Designing an antibody against a molybdopterin synthase sulfur carrier subunit

A surface that mixes nonpolar and charged side chains poses a chemical problem: a binder must cover the greasy parts without leaving the charges stripped of water and unpaired. Here that surface belonged to the molybdopterin synthase sulfur carrier subunit from unclassified Theionarchaea, possibly one domain of it, and the binder was an antibody Fv.

Target sequence: MKVKFLGWIASLAGRREMDVAVETPVQLKEILPFSLRERNIIVIVNNKPGSEETVVKDNDHVTLMPVISGG

Starting design: VH: EVQLVQSGAEVKKPGESLKISCKGSGYTKGIRVIGWVRQMPGKGLEWMGMINIIISEIRYSPSFQGQVTISADKSITTAYLQWSSLKASDTAMYYCARGVSYRHVFVYDPWGQGTLVTVSS VL: DIVMTQTPLSSPVTLGQPASISCRSSQSLVSSYGNNVLSWLQQRPGQPPRLLIYKASDRASGVPDRFSGSGAGTDFTLKISRVEAEDVGVYYCMQDLHGTLTFGGGTKVEIK

Co-folded model of the target and the binder:
Amino acid sequence: MKVKFLGWIASLAGRREMDVAVETPVQLKEILPFSLRERNIIVIVNNKPGSEETVVKDNDHVTLMPVISGG
Amino acid sequence: EVQLVQSGAEVKKPGESLKISCKGSGYTKGIRVIGWVRQMPGKGLEWMGMINIIISEIRYSPSFQGQVTISADKSITTAYLQWSSLKASDTAMYYCARGVSYRHVFVYDPWGQGTLVTVSS
Amino acid sequence: DIVMTQTPLSSPVTLGQPASISCRSSQSLVSSYGNNVLSWLQQRPGQPPRLLIYKASDRASGVPDRFSGSGAGTDFTLKISRVEAEDVGVYYCMQDLHGTLTFGGGTKVEIK
Repeated sequence: MKVKFLGWIASLAGRREMDVAVETPVQLKEILPFSLRERNIIVIVNNKPGSEETVVKDNDHVTLMPVISGG
Repeated sequence: EVQLVQSGAEVKKPGESLKISCKGSGYTKGIRVIGWVRQMPGKGLEWMGMINIIISEIRYSPSFQGQVTISADKSITTAYLQWSSLKASDTAMYYCARGVSYRHVFVYDPWGQGTLVTVSS
Repeated sequence: DIVMTQTPLSSPVTLGQPASISCRSSQSLVSSYGNNVLSWLQQRPGQPPRLLIYKASDRASGVPDRFSGSGAGTDFTLKISRVEAEDVGVYYCMQDLHGTLTFGGGTKVEIK
């Protein structure tokens, strides 16, 4: 599974991306960096909206990005 | 169905090194985060830090950063707490606990039985 | 760090009478999902801590209904409706809002 961190999310996570091996499906929140726990972030899983509670698999692509205010 | 079993009590002298363990059993695939908590004799609970063994991320309490080393061996679902040089003030009970999400919030459940470390001349 | 302040330090109670324990945080414990990230732990004499209440008011598995949690934001309360001998011990509030845990100082419940 590949996770990308965009914007200030990358600074808070301390990295722009990570590769995570998961043997069985798991909720995203269980593999998020601790610094992102309970933060207001946008979650995209395989180009579809998700959340920290979205169940993810080993071949999934996850993008985490800031909530963009104004618009 | 998840249990955490800690290594046995330790009696050490100042300056000695020590590594204590916290081994998961039961449904070990449900063990992803292990936290460590110190309780000095007659005192309250102090969070020392935690490790996510899936992503290899460690978080230390500011009070314990540089004082201890937290590590894990994912293949045996075991977390470790290490001192390179013990002090008498390290005499305490040390607990591990599983970090898990219940209904959208992280909690520590279950807890290990504790490891008593006594450091005396 | 989020400071957790518990009162009272000691709560001597008569068997069968209620006990009430307060926990105040230096910052709101409301997550971006609207949850109060506040837990209560029980530590009986000579035993490890045990999860009692999570999410401010939800009882953990096996916890009797005489234990109730309430509150939101920065102010939280644990109540024991009728104290039993097995309830003797120290109670801690705990938060893990952003991955840096802090505990309250503890409240000792004892039979007088």

All structures and binding outcomes were computed from models of the interface, and none was measured. Residues were numbered sequentially along each chain, not by an antibody convention. Each design was built on the current lead, initially the starting design, and compared with it.

The first design changed VL histidine 98 to leucine. In CDR-L3, the histidine had hydrogen bonded to the backbone of target Arg37 and rested against Glu38 and Arg39. Predicted binding after the swap was on par with that of the current lead, which was kept. Leucine made no lasting target contact, suggesting that the histidine's contacts had added little.

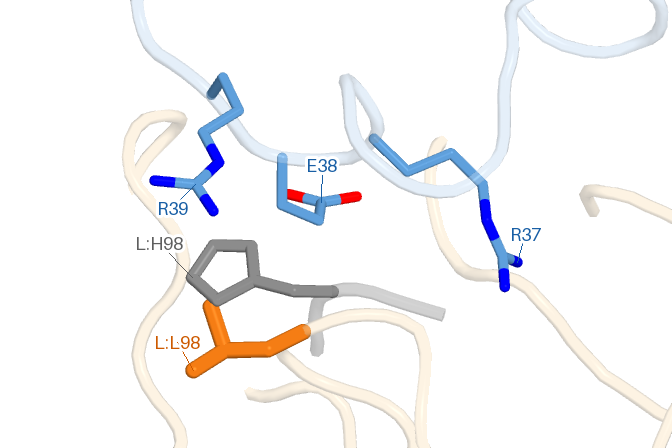
VL histidine 98 (gray) to leucine (orange), with target Arg37, Glu38 and Arg39 in blue. Only one of the repeated predictions is pictured each time, with dashes for its possible hydrogen bonds; the discussion ignores those that don't recur across predictions.

In CDR-H2, VH glutamate 57 was changed to aspartate. The glutamate had touched target Pro33 and Phe34 and hydrogen bonded to the Phe34 backbone. The predicted effect on binding was favorable, and this became the current lead. Aspartate kept those contacts, while VH Ile55 reached target Leu32 and VL Ser32 hydrogen bonded to target Glu38. Being one methylene shorter, aspartate may have made the same bond with less flexibility to give up.

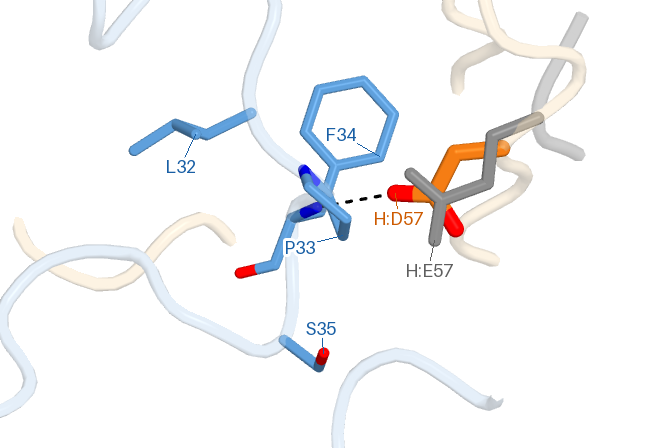
VH glutamate 57 to aspartate, beside target Pro33 and Phe34.

The next design paired VH arginine 32 to tyrosine, in CDR-H1, with VH serine 101 to asparagine, in CDR-H3. The arginine had leaned on target Val26, while the serine had hydrogen bonded to target Gln27 and touched Glu30. Following these swaps, the complex was predicted to be far more stable, and both were carried forward. Tyrosine lay against target Val26, Glu30 and Ile31, and asparagine met target Lys29 and Glu30, hydrogen bonding to the latter. The ring probably suited the partly nonpolar patch, and the amide its charged neighbors, but their contributions could not be separated.

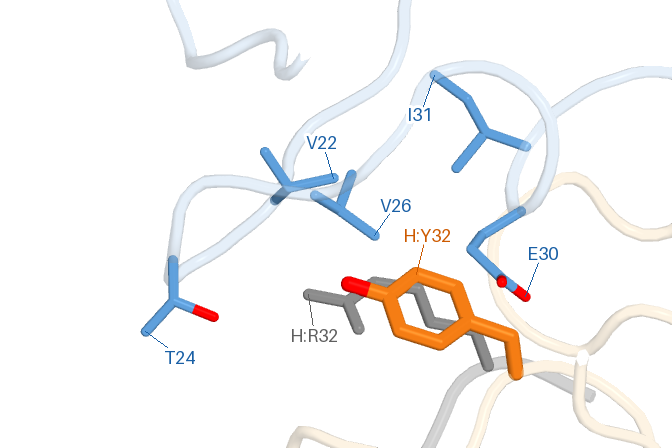
VH arginine 32 to tyrosine, near target Val26, Glu30 and Ile31.

VH arginine 59, a CDR-H2 residue lying against target Phe34, was then changed to asparagine. The modelled interaction kept the strength of the current lead, and the swap was set aside. Asparagine still touched Phe34, so arginine's length and charge seemed dispensable.

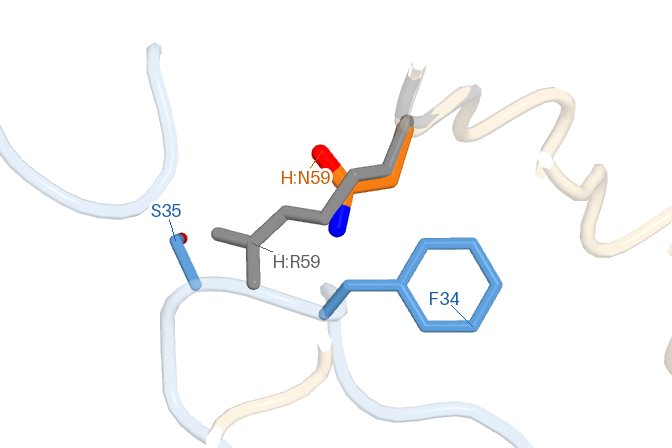
VH arginine 59 to asparagine, with target Phe34 and Ser35.

In the same loop, VH isoleucine 55 was changed to tyrosine. The isoleucine had nestled among target Met18, Val20, Ile31 and Pro33. Predicted binding was far worse than that of the current lead. Tyrosine retained Met18 and Pro33 and hydrogen bonded to the Ile31 backbone, but gave up the packing against Val20 and Ile31. VH Lys29 also lost its packing against target Glu23. A long, flat ring probably fitted this hydrophobic cluster less well than a compact, branched side chain.

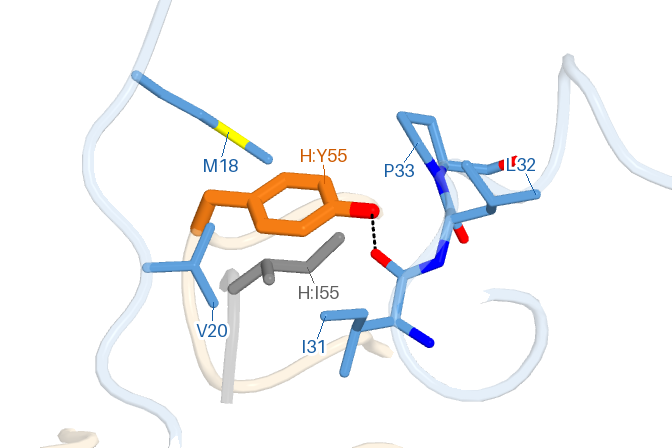
VH isoleucine 55 to tyrosine, among target Met18, Val20, Ile31 and Pro33.

Another CDR-H2 design changed VH methionine 50, which touched target Phe34, to isoleucine. The computed effect on binding was detrimental. Isoleucine also touched Phe34, so the contacts alone did not explain the loss. Flexible methionine may have molded itself to the ring more closely.

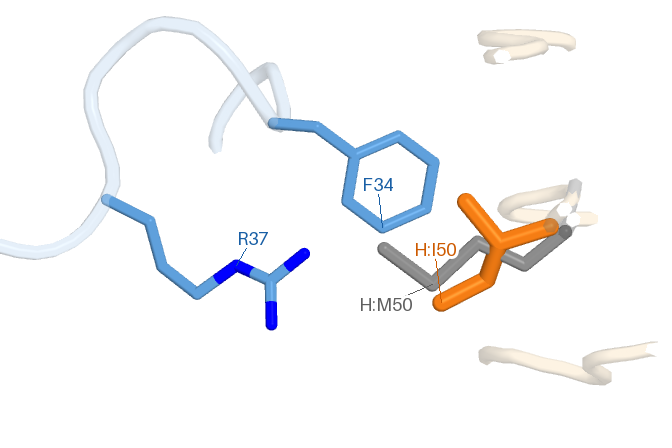
VH methionine 50 to isoleucine, near target Phe34 and Arg37.

Two CDR-H3 swaps came together, VH histidine 104 to serine and VH phenylalanine 106 to tyrosine. The histidine had touched and hydrogen bonded to target Glu53, and the phenylalanine had lain against target Arg37. Afterward, the complex was predicted to be about equally stable, and neither swap was kept. Serine bonded to target Glu38 instead, and tyrosine stayed on Arg37. Nearby, VH Asn101 traded its bond to target Glu30 for one to Lys29. Such exchanges may have roughly cancelled.

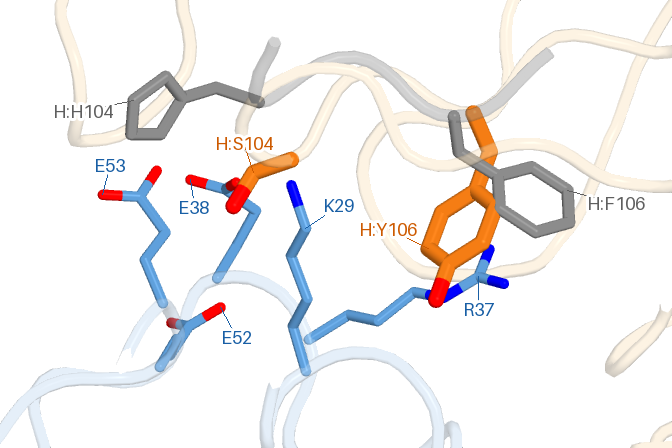
VH histidine 104 to serine and phenylalanine 106 to tyrosine, with target Arg37, Glu38 and Glu53.

In CDR-L1, VL tyrosine 33, which only grazed target Glu38 and Glu52, was changed to aspartate. The variant's interaction was expected to match the strength of the current lead, which stayed in place. Aspartate found no stable contact, and perhaps lay too far from those glutamates to be repelled.

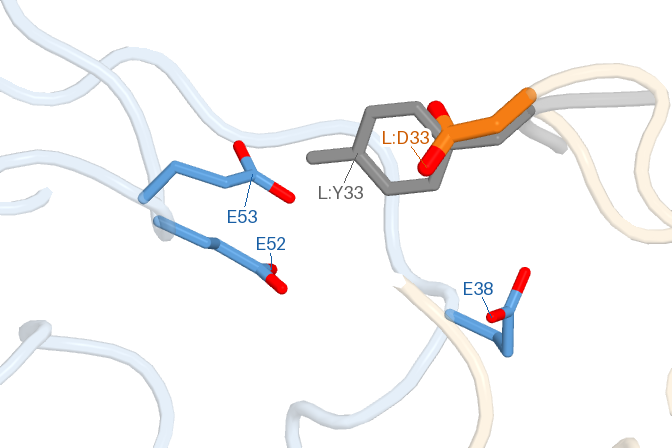
VL tyrosine 33 to aspartate, with target Glu38, Glu52 and Glu53.

In CDR-H1, VH lysine 29 was changed to phenylalanine. The lysine had lain against target Glu23 in a salt bridge. Modelled binding after the swap was worse than that of the current lead. The ring merely brushed target Thr24, and VH Tyr32 lost touch with target Ile31. Losing the charge pair likely outweighed contacts gained elsewhere.

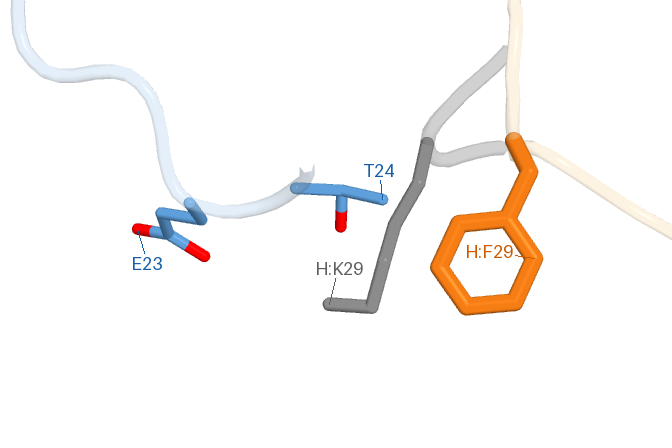
VH lysine 29 to phenylalanine, beside target Glu23 and Thr24.

VH arginine 59 to tryptophan was next combined with VH asparagine 101 to arginine. Arg59 had touched target Phe34, while Asn101 had touched target Lys29 and Glu30, hydrogen bonding to the glutamate. The predicted effect on binding was unfavorable. Tryptophan covered target Phe34 and Ser35, but the new arginine kept only Lys29, and VH Phe106 left target Arg37. A positive charge beside a lysine, with the Glu30 bond gone, was a plausible cause, though either swap could have contributed.

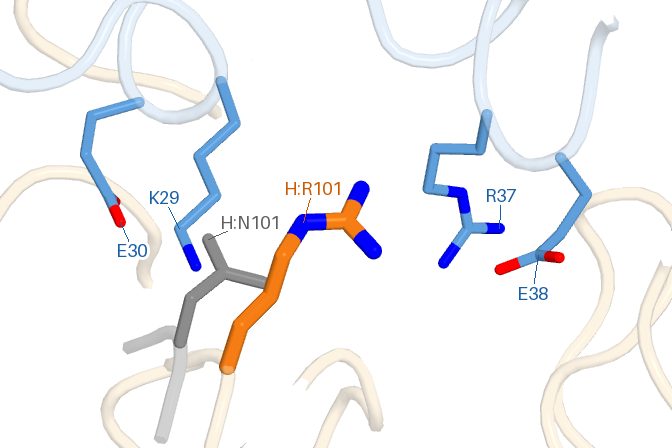
VH asparagine 101 to arginine, near target Lys29, Glu30 and Arg37.

VH arginine 59 to tryptophan was also paired with VH phenylalanine 106 to tryptophan. The old residues had contacted target Phe34 and Arg37, respectively. Following these swaps, the modelled complex was about as stable as before, and the current lead stood. Trp59 again added target Ser35, and Trp106 spread across target Lys29, Glu30 and Arg37, so wider contact brought no evident benefit. This hinted that Arg101 had caused the preceding loss, unless Trp106 was offsetting a cost of Trp59.

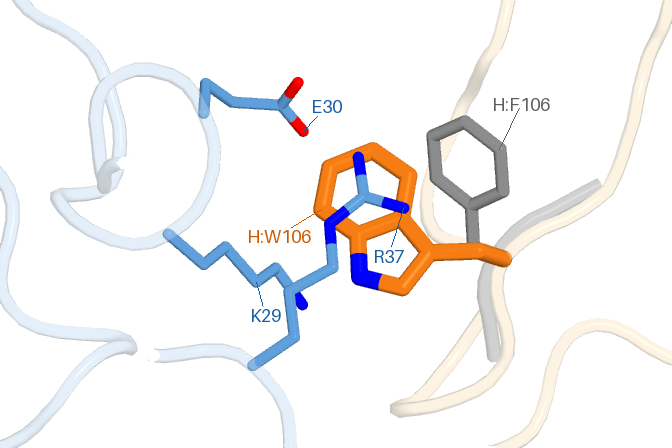
VH phenylalanine 106 to tryptophan, with target Lys29, Glu30 and Arg37.

Back in CDR-L1, VL serine 32, which hydrogen bonded to target Glu38, was changed to leucine. The predicted interaction gained strength, making this the current lead. Leucine bonded to Glu38 through its own backbone and lay along target Glu38, Arg39 and Asn40. VL Leu97 also reached Glu38, and VH Arg59 bonded to the target Phe34 backbone. Even charged residues have nonpolar stretches of carbon, and covering these while retaining a hydrogen bond probably helped.

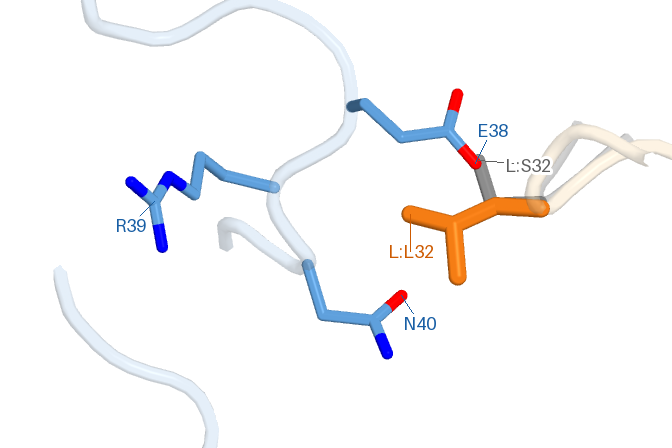
VL serine 32 to leucine, beside target Glu38, Arg39 and Asn40.

VH valine 33, a CDR-H1 residue touching target Phe34, was changed to glutamine. Computed binding was on par with that of the current lead, so valine stayed. Glutamine kept the Phe34 contact and hydrogen bonded to target Arg37, but VH Arg59 lost its backbone bond to Phe34 and VH Asn101 switched partners. The new bonds may only have repaid those lost.

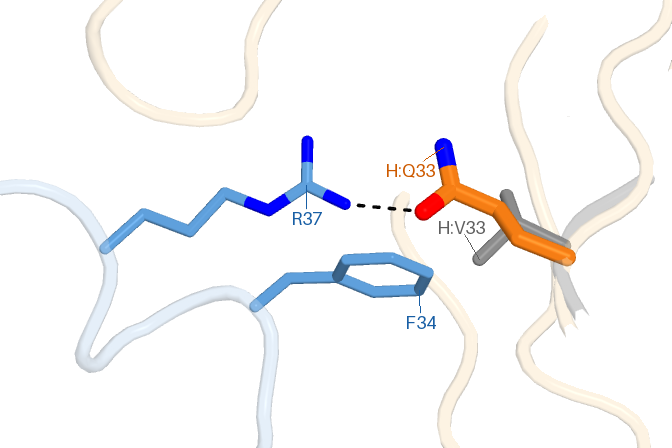
VH valine 33 to glutamine, with target Phe34 and Arg37.

In CDR-L1, VL serine 31, in faint contact with target Glu38, was changed to methionine. The expected effect on binding was detrimental. Methionine settled against Glu38, while neighboring VL Leu32 lost both its packing and its hydrogen bond there. The larger side chain appeared to displace a more useful contact.

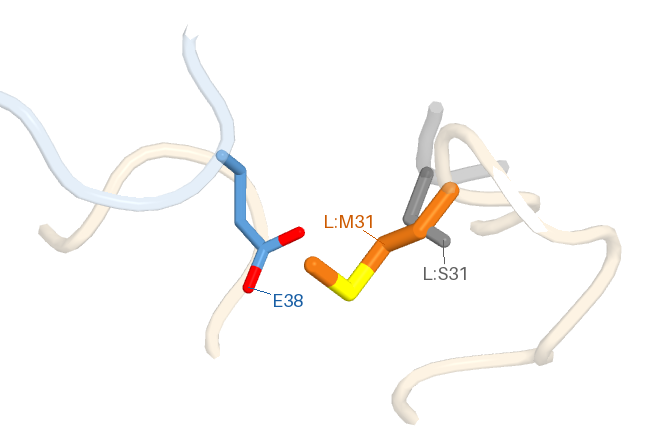
VL serine 31 to methionine, beside target Glu38.

Another design joined VH asparagine 52 to serine, in CDR-H2, with VL glycine 99 to serine, in CDR-L3. The asparagine had hydrogen bonded to the target Glu30 backbone and touched Phe34, while the glycine had scarcely reached target Arg37. Following the swaps, the complex was predicted to be less stable. Both serines touched Phe34, and VL Ser99 bonded to its backbone, but the Glu30 backbone bond vanished, and VH Tyr32 and Ile55 both left target Ile31. Serine 52 may have been too short to anchor that region, although neither swap was tested alone.

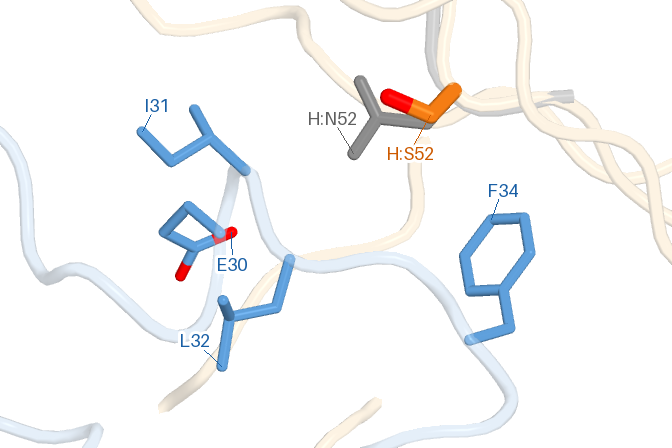
VH asparagine 52 to serine, near target Glu30, Ile31 and Phe34.

VH aspartate 57 was then changed to serine. The aspartate had rested on target Pro33 and Phe34 and hydrogen bonded to the Phe34 backbone. The modelled interaction lost a great deal of strength against the current lead. Serine preserved the Phe34 contacts but missed Pro33, while VH Arg59 lost its bond to Phe34 and VL Leu97 left target Glu38. Together with the glutamate result, this suggested that the position favored a short carboxylate that could still reach Pro33.

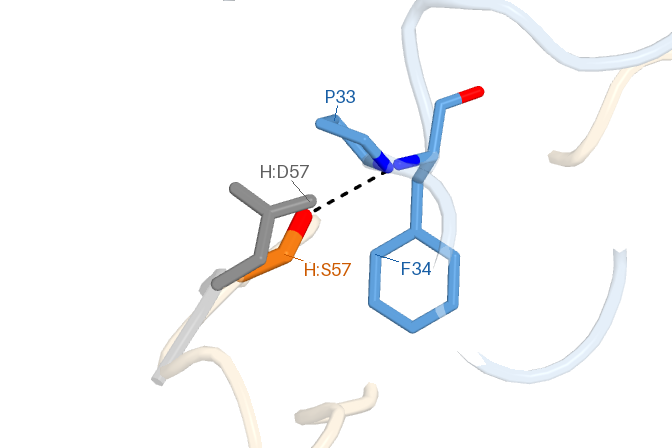
VH aspartate 57 to serine, with target Pro33 and Phe34.

The best design overall carried VH arginine 32 to tyrosine, VH glutamate 57 to aspartate, VH serine 101 to asparagine and VL serine 32 to leucine. It was predicted to bind far better than the starting design, with a confidently modelled interface.

Its sequence: VH: EVQLVQSGAEVKKPGESLKISCKGSGYTKGIYVIGWVRQMPGKGLEWMGMINIIISDIRYSPSFQGQVTISADKSITTAYLQWSSLKASDTAMYYCARGVNYRHVFVYDPWGQGTLVTVSS VL: DIVMTQTPLSSPVTLGQPASISCRSSQSLVSLYGNNVLSWLQQRPGQPPRLLIYKASDRASGVPDRFSGSGAGTDFTLKISRVEAEDVGVYYCMQDLHGTLTFGGGTKVEIK

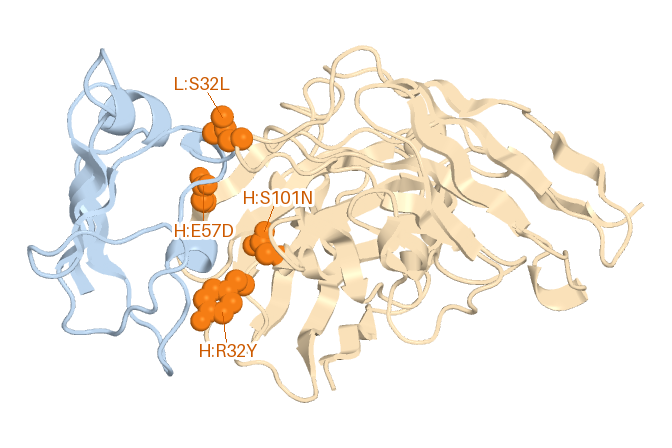
The whole final complex, with the target pale blue, the binder pale orange and side chains that differ from the start as orange spheres.

At the nonpolar part of this site, the predictions favored close fit: branched VH Ile55 among target Met18, Val20, Ile31 and Pro33, and flexible VH Met50 against target Phe34. Alongside, they favored short, acidic VH Asp57 at the target backbone and positive VH Lys29 near target Glu23. Paired swaps also supported aromatic VH Tyr32 and the amides VH Asn52 and Asn101. On the target's charged loop, the preferred design laid nonpolar VL Leu32 along Glu38 to Asn40 and met Arg37 with aromatic VH Phe106 and acidic VL Asp96, though the latter was never varied.

VH positions 33, 59, 104 and 106 and VL positions 33 and 98 tolerated some change. The predictions argued against a bulky ring at VH 55, isoleucine at VH 50, serine at VH 57, phenylalanine at VH 29 and a long side chain at VL 31, where a new contact came at a neighbor's expense.